The target is an MmcQ/YjbR family DNA-binding protein.

Target sequence: MTGDEIRKIAFKIASQLPKSELDYPFGEDIPVFKVLGKVFMLSFDLQGQKVINLKVQPEHGEMLRDVYPSIRVGYHMNKRHWISVYEAEQIDANFIQDLVETSYELVSKTLTKAQKQILAIHQHT

Starting nanobody, numbered sequentially rather than by an antibody scheme: QVQLVESGGGMVQPGGSLRLSCAASGFTFPVLSESWVRRAPGKGPEWVSTIILIGLRIDYADSVKGRFTISRDNAKNTLYLQMNSLKPEDTALYYCAKLVLVDDRLKLYWGQGTQVTVSS

The predicted pose of the binder on its target:
Amino acid sequence: MTGDEIRKIAFKIASQLPKSELDYPFGEDIPVFKVLGKVFMLSFDLQGQKVINLKVQPEHGEMLRDVYPSIRVGYHMNKRHWISVYEAEQIDANFIQDLVETSYELVSKTLTKAQKQILAIHQHT
Amino acid sequence: QVQLVESGGGMVQPGGSLRLSCAASGFTFPVLSESWVRRAPGKGPEWVSTIILIGLRIDYADSVKGRFTISRDNAKNTLYLQMNSLKPEDTALYYCAKLVLVDDRLKLYWGQGTQVTVSS
Repeated sequence: MTGDEIRKIAFKIASQLPKSELDYPFGEDIPVFKVLGKVFMLSFDLQGQKVINLKVQPEHGEMLRDVYPSIRVGYHMNKRHWISVYEAEQIDANFIQDLVETSYELVSKTLTKAQKQILAIHQHT
Repeated sequence: QVQLVESGGGMVQPGGSLRLSCAASGFTFPVLSESWVRRAPGKGPEWVSTIILIGLRIDYADSVKGRFTISRDNAKNTLYLQMNSLKPEDTALYYCAKLVLVDDRLKLYWGQGTQVTVSS
């Protein structure tokens, strides 16, 4: 997938998550997705390439970086807890969906009990 | 324990130059953006310049474009503002600000400011 395709899918998935909010604390060029004030995804351009930063479990991030050359330590983020996803042919839409949802879930686990209850209520159809 | 300390202010004649520094200490987490903001006498805060993700993007207010240059020294963890062709309207208290990610939340830290006075 191209960086544009990765970004498009990542944004679609992130926008659909419960209480997900899109913000631009750095201007339009660096969109930031939050859940109840906590950041779970950033997106930016690095040397003409579209990049997304996502939270990961440290051991899973290590495995991803070993297997996927396009997955690197989080660009200017905590290197154990964040990855950067660059464009690559071996990355597909389902893979991006899993990474985005996992980042959201990891961040959501650090919310207060009251905030988790807000998310549980919003997940009803 | 987090500190931002500005320095390099002073009095200068119109057309002169100054370089401001912002030294950071106690930061154990990533710094996502760094800014200069100024407050002139009788005015509210005015954004001057921002450097995002250690140089990925640099922005300037229209009033300072071409005269001011923001930069940083990664090894010294120091932010700079080179101010050239200074005008009386640049007289202000200059603050540095850093936006960091702490416990997945964006948090803004400020320094105490350094005074710049441009007068004949």

All structures and outcomes here are computed predictions; no binding was measured.

Trial 1. The binder's Asp103, in CDR3, has a backbone hydrogen bond with target Lys38. Does changing Asp103 to Trp make a better or a worse binder?

Prediction: A worse binder. The variant cannot be placed reliably on the target, so there are no new contacts to interpret. A bulky ring may suit this spot beside a lysine less well than a small acid.

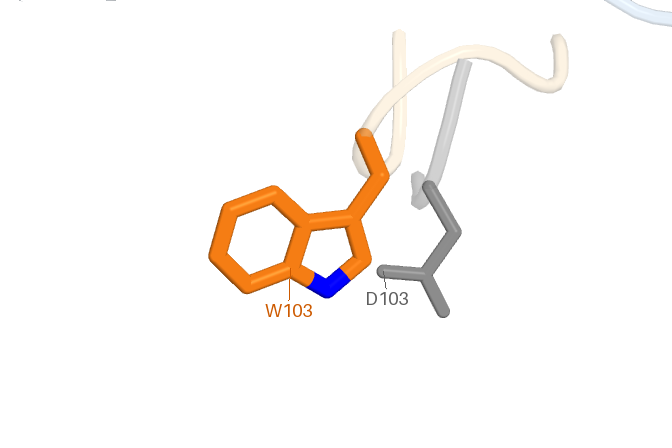
Asp103 to Trp, with the old side chain gray and the new one orange; target residues, blue in close-ups, are too distant to appear here. Throughout, dashed lines are the polar contacts of just the one model drawn; the text goes by what most predictions agree on, which may be fewer bonds.

Trial 2. Arg105 in CDR3 hydrogen-bonds to the backbone of target Leu36 and lies against Gly37 and the like-charged Lys38. Is the Arg105 to Gln variant expected to retain less affinity than the template, the best design so far?

Prediction: No, it retains about the same. Gln105 touches only target Lys38, while binder Asp104 gains contact with target Val107. Relief of charge repulsion may offset the lost hydrogen bond. The template stays as it is.

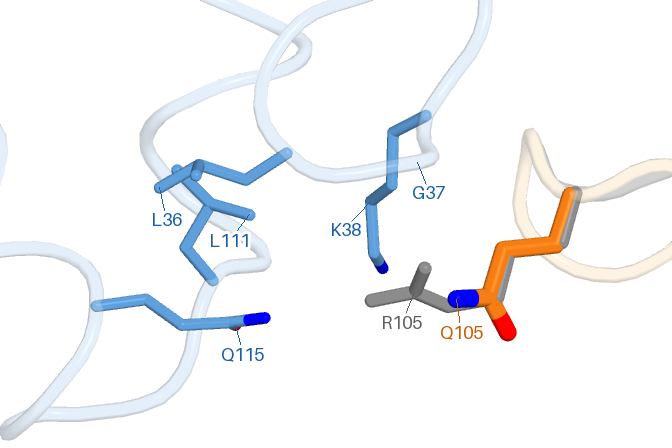
Arg105 to Gln, near target Leu36, Gly37 and Lys38.

Trial 3. Leu106 in CDR3 rests on target Pro25 and Val39. What is the verdict on Leu106 to His?

Prediction: Unfavourable, with weaker modelled binding. No dependable bound arrangement emerges. Both target residues are nonpolar, so a polar ring is probably a poor replacement for leucine.

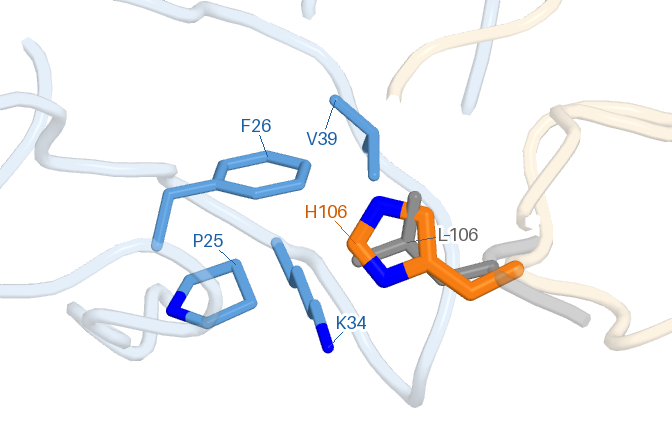
Leu106 to His, with target Pro25, Phe26, Lys34 and Val39.

Trial 4. Asp104 in CDR3 sits against target Lys38 and Lys55, forms a salt bridge with Lys55, and pairs backbone to backbone with Val39. Is predicted binding diminished in the Asp104 to Tyr variant?

Prediction: Yes, greatly diminished. The binder's placement becomes uncertain. Tyrosine cannot supply the salt bridge, and its bulk may also disturb the backbone hydrogen bond.

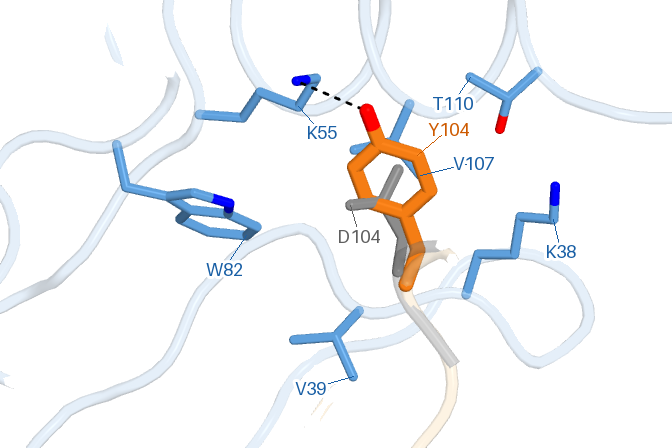
Asp104 to Tyr, among target Lys38, Val39, Lys55 and Trp82.

Trial 5. Ile54 in CDR2 touches target His76. Does Ile54 to His turn this into a better or a worse binder?

Prediction: Neither; it stays comparable. His54 keeps the contact with target His76 and adds a hydrogen bond to it, which perhaps only repays the cost of taking a polar group out of water. Isoleucine is kept.

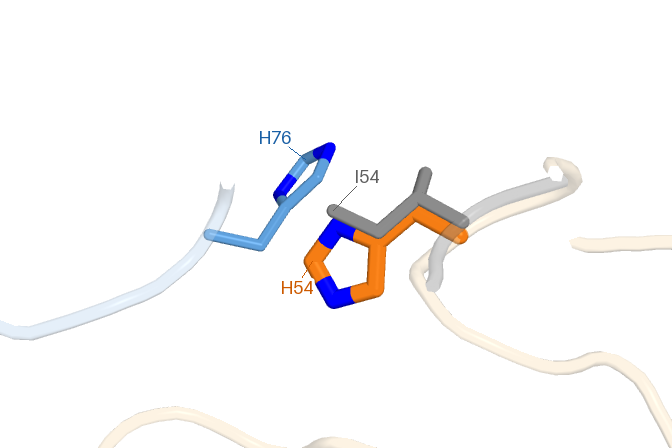
Ile54 to His, beside target His76.

Trial 6. Leu56 in CDR2 lies against target Phe44 and Leu46. Does the Leu56 to Asp variant retain less predicted affinity than the template?

Prediction: No, it holds far more. Asp56 touches target Leu46 and Tyr75 and hydrogen-bonds to the tyrosine. Binder Ile54 shifts from target His76 toward Phe26 and Ile30, binder Leu32 meets His76, and binder Leu53 leaves target Phe44. The new bond and this repacking probably seat the loop better. The variant becomes the template.

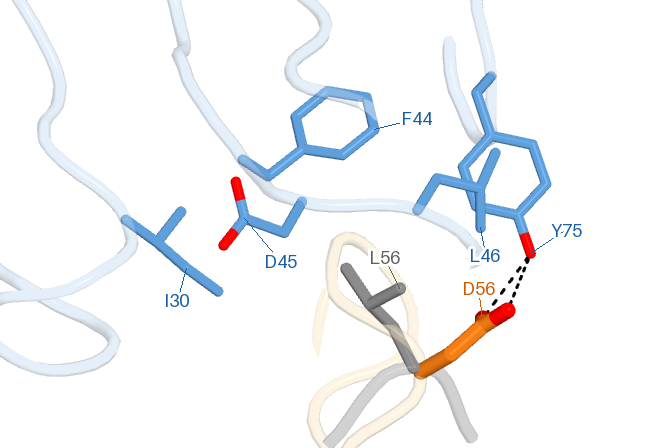
Leu56 to Asp, with target Phe44, Leu46 and Tyr75.

Trial 7. The binder's Ile54 now nestles against target Phe26, Ile30 and Phe44. What is the verdict on Ile54 to Asn?

Prediction: Strongly unfavourable, with much weaker computed binding. Asn54 touches only target His76. Binder Arg57 loses a hydrogen bond to the backbone of target Phe26, and binder Asp59 approaches the like-charged target Asp29. A small amide seems unable to fill the hydrophobic patch. Histidine was tolerated, but it is larger and was tried before this position had shifted.

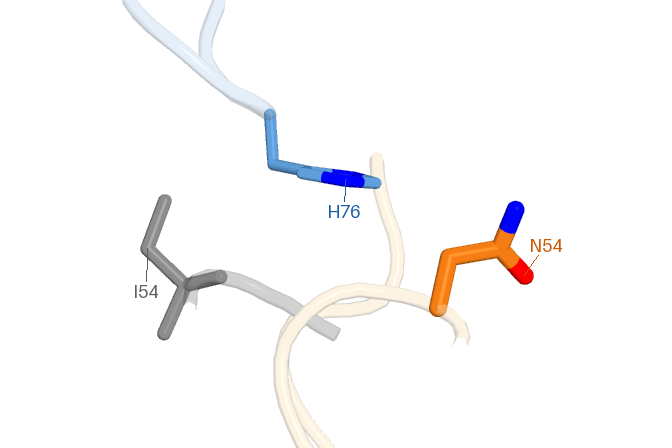
Ile54 to Asn near target His76, with the old binder laid onto the new pose.

Trial 8. The binder's Leu106 still contacts target Pro25 and Val39. Is modelled binding diminished in the Leu106 to Trp variant?

Prediction: Yes, diminished. Trp106 keeps both partners and also reaches target Phe26 and Val32, but binder Leu32 loses target His76 and binder Asp56 loses target Leu46. The large ring may gain local contact at the expense of the overall fit.

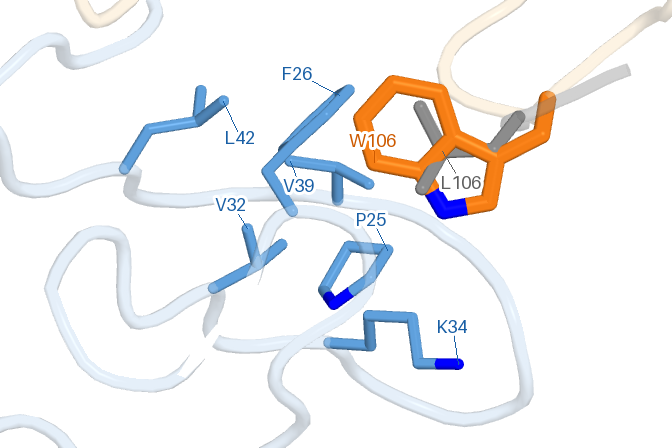
Leu106 to Trp, with target Pro25, Phe26, Val32 and Val39.

Trial 9. Leu108 in CDR3 has no lasting contact with the target. Does Leu108 to Arg give a better or a worse binder?

Prediction: A better binder. Arg108 has no lasting target contact either, so the contacts do not explain the gain. An indirect effect on loop shape or surface charge is possible. The substitution joins Asp56 in the template.

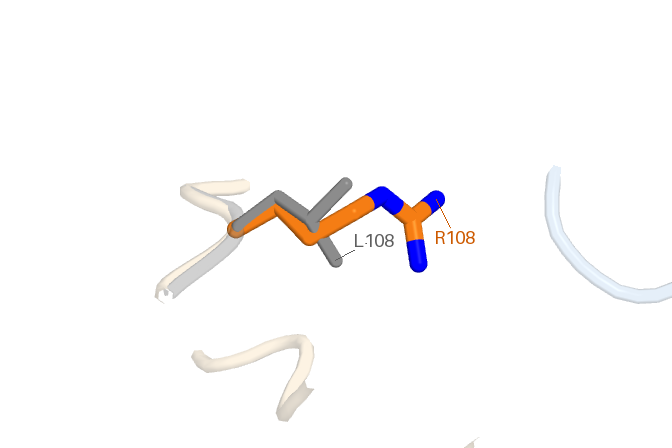
Leu108 to Arg, with no target residue near enough to draw.

Trial 10. The binder's Asp103 makes its backbone hydrogen bond with target Lys38. Is the Asp103 to Glu variant expected to retain less affinity than the template?

Prediction: No, it retains much the same. Glu103 preserves the bond and the negative charge, which may be why it is tolerated where tryptophan is not. The template keeps aspartate.

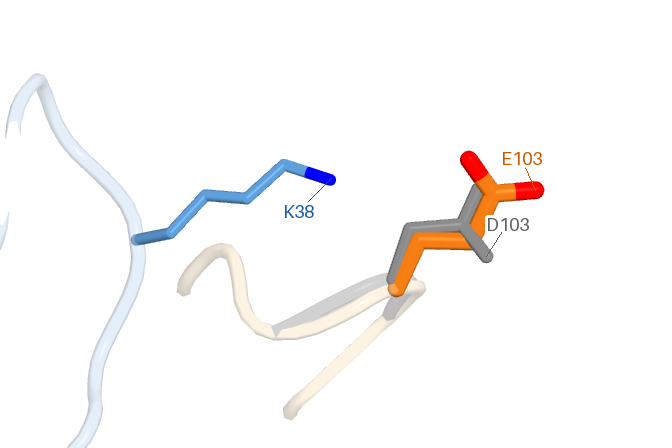
Asp103 to Glu, beside target Lys38.

Trial 11. Leu106 of the binder covers target Pro25 and Val39 in this template too. What is the verdict on Leu106 to Tyr?

Prediction: Unfavourable; computed binding weakens. Tyr106 touches the same pair, but binder Asp56 loses its packing against target Leu46 and Tyr75, and binder Leu32 leaves target His76. Binder Ile54 picks up Tyr75. With histidine and tryptophan also faring worse, this site appears to prefer an aliphatic side chain to a ring.

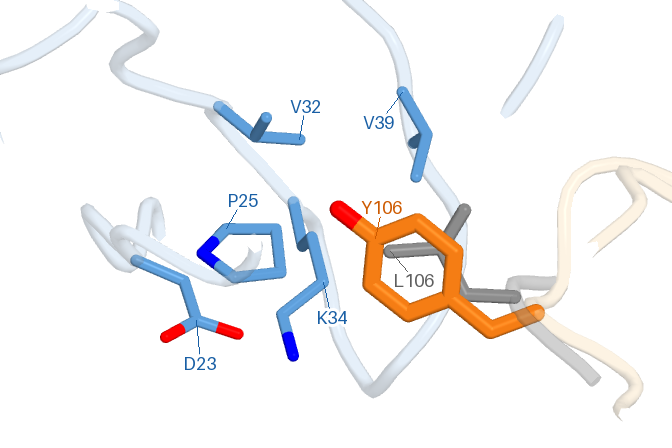
Leu106 to Tyr, near target Pro25, Val32 and Val39.

Trial 12. Thr28 in CDR1 does not consistently touch the target. Is predicted binding diminished in the Thr28 to Asp variant?

Prediction: No, it is essentially unchanged. Asp28 also finds no regular partner, so the added charge probably lies too far from the target to matter. It is not carried forward.

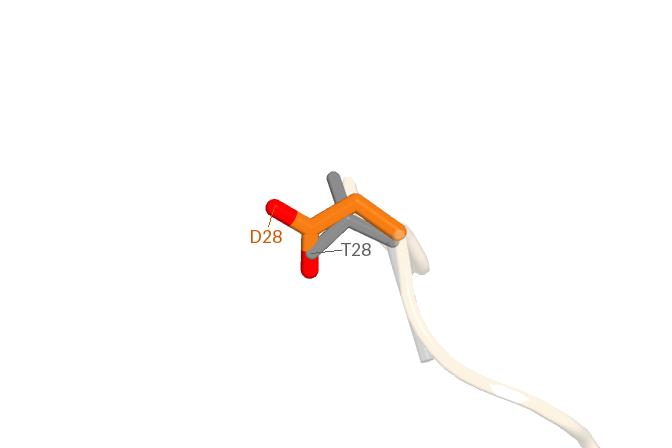
Thr28 to Asp, with no target residue within drawing distance.

Trial 13. The binder's Asp56 touches target Leu46 and Tyr75 and hydrogen-bonds to the latter. Does Asp56 to Tyr make the binder better or worse?

Prediction: Far worse. Tyr56 lies instead against target Ile30, Phe44 and Asp45, bonding to the Asp45 backbone. Binder Ile54 moves from target Phe26 and Ile30 back to His76, and binder Leu32 loses His76. Much of the rearrangement seen with aspartate is undone, suggesting that it and the Tyr75 bond matter more than nonpolar bulk here.

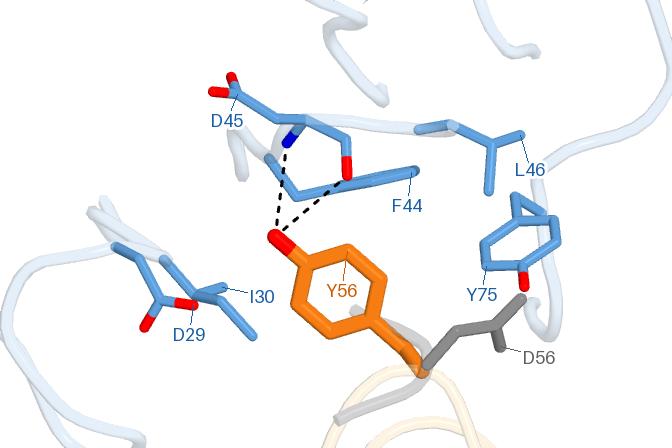
Asp56 to Tyr, with target Ile30, Phe44, Asp45, Leu46 and Tyr75.

Trial 14. Ser33 in CDR1 sits against target Phe26. Does the Ser33 to Gln variant retain less modelled affinity than the template?

Prediction: No, it retains a similar amount. Gln33 still meets target Phe26. Small shifts elsewhere may cancel out: binder Ile54, for example, gains packing against target Tyr75 as binder Asp56 loses it. Serine stays.

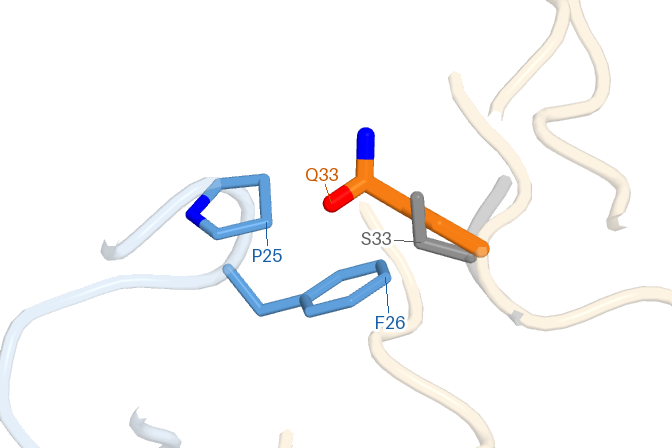
Ser33 to Gln, beside target Pro25 and Phe26.

Trial 15. Ile52 in CDR2 also leans on target Phe26. What is the verdict on Ile52 to Tyr?

Prediction: Unfavourable, with weaker binding expected. Tyr52 contacts target Phe26 and Ile30 and hydrogen-bonds to the Phe26 backbone, while binder Ile54 trades Phe26 for target Leu42. The ring may crowd its neighbour out of a useful position.

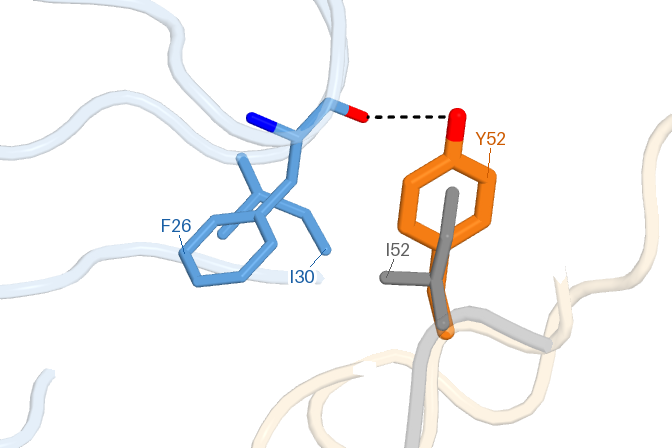
Ile52 to Tyr, with target Phe26 and Ile30.

Trial 16. Gly55 in CDR2 only grazes target Ile30 and Asp45. Is computed binding diminished in the Gly55 to Tyr variant?

Prediction: Yes, diminished. Tyr55 spreads across target Asp29, Ile30, Phe44 and Asp45. Binder Ile54 loses target Ile30, and binder Arg57 loses its bond to the target Phe26 backbone. The ring may be too large for the space, or may shield the two target acids from water.

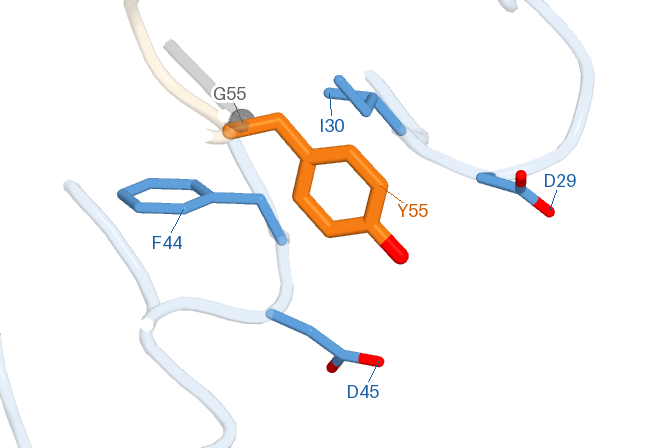
Gly55 to Tyr, among target Asp29, Ile30, Phe44 and Asp45.

Trial 17. Pro30 in CDR1 contacts target Met77 and Asn78. Does Pro30 to Glu produce a better or a worse binder?

Prediction: Neither; the two are comparable. Glu30 keeps target Met77 and exchanges Asn78 for His76, suggesting that this contact does not depend on proline's ring. The template is unchanged.

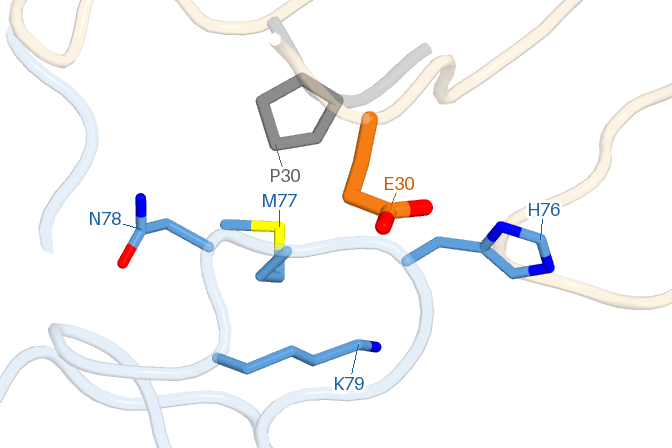
Pro30 to Glu, near target His76, Met77, Asn78 and Lys79.

Trial 18. The binder's Gly55 makes only glancing contact with target Ile30 and Asp45. Does the Gly55 to Ala variant retain less predicted affinity than the template?

Prediction: No, it holds more. Ala55 rests on target Phe44, binder Ile52 reaches target Ile30, and binder Asp56 adds a hydrogen bond to target Gln47. Binder Leu32 leaves target His76, and the two contacts lost with Tyr55 are lost here too, so those losses alone cannot explain tyrosine's result. A methyl group probably fits where a ring is too large. The substitution is kept.

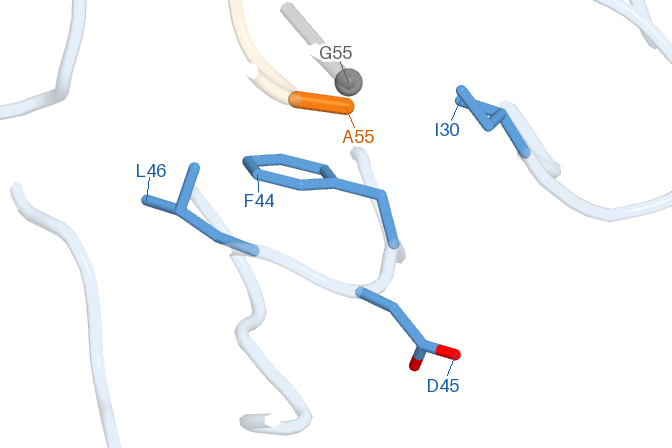
Gly55 to Ala, with target Ile30, Phe44, Asp45 and Leu46.

The best design overall combines Gly55 to Ala, Leu56 to Asp and Leu108 to Arg. It is predicted to be far better than the starting nanobody, and its interface is modelled with confidence.

Final sequence: QVQLVESGGGMVQPGGSLRLSCAASGFTFPVLSESWVRRAPGKGPEWVSTIILIADRIDYADSVKGRFTISRDNAKNTLYLQMNSLKPEDTALYYCAKLVLVDDRLKRYWGQGTQVTVSS

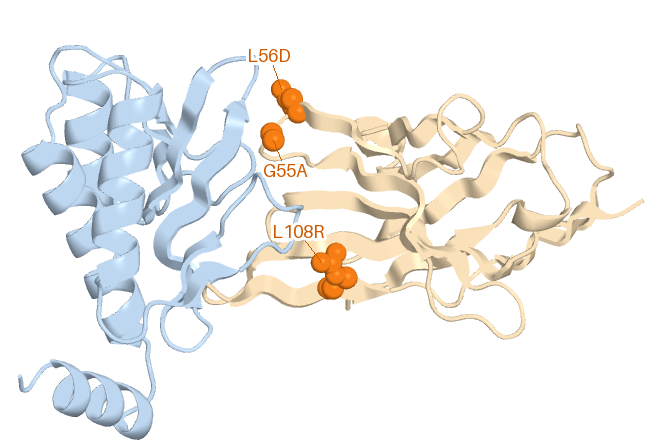
The whole final complex, with the target pale blue, the binder pale orange and the side chains that differ from the start as orange spheres.

The predictions favour a binder that surrounds target Phe26 with mostly aliphatic side chains, here Leu32, Ile52, Ile54 and Leu99, alongside Ser33. In CDR2 they favour a small alanine at 55 against target Phe44, and an aspartate at 56 that hydrogen-bonds to target Tyr75 and Gln47. Binder Arg57, which is never varied, adds a salt bridge to target Asp29.

In CDR3 they favour an acid at 103 beside target Lys38, aspartate at 104 to pair with target Lys55 and the Val39 backbone, and leucine at 106 on target Pro25 and Val39. Arginine is preferred to leucine at binder position 108 for reasons the contacts leave open, while positions 28, 30, 33 and 105 each tolerate the one polar replacement tried.

They disfavour aromatic rings at binder positions 52, 55, 56, 103, 104 and 106, and asparagine in place of the packed Ile54. Several of those rings touch more of the target yet fare worse, so the modelled preference is for side chains that fit the space available.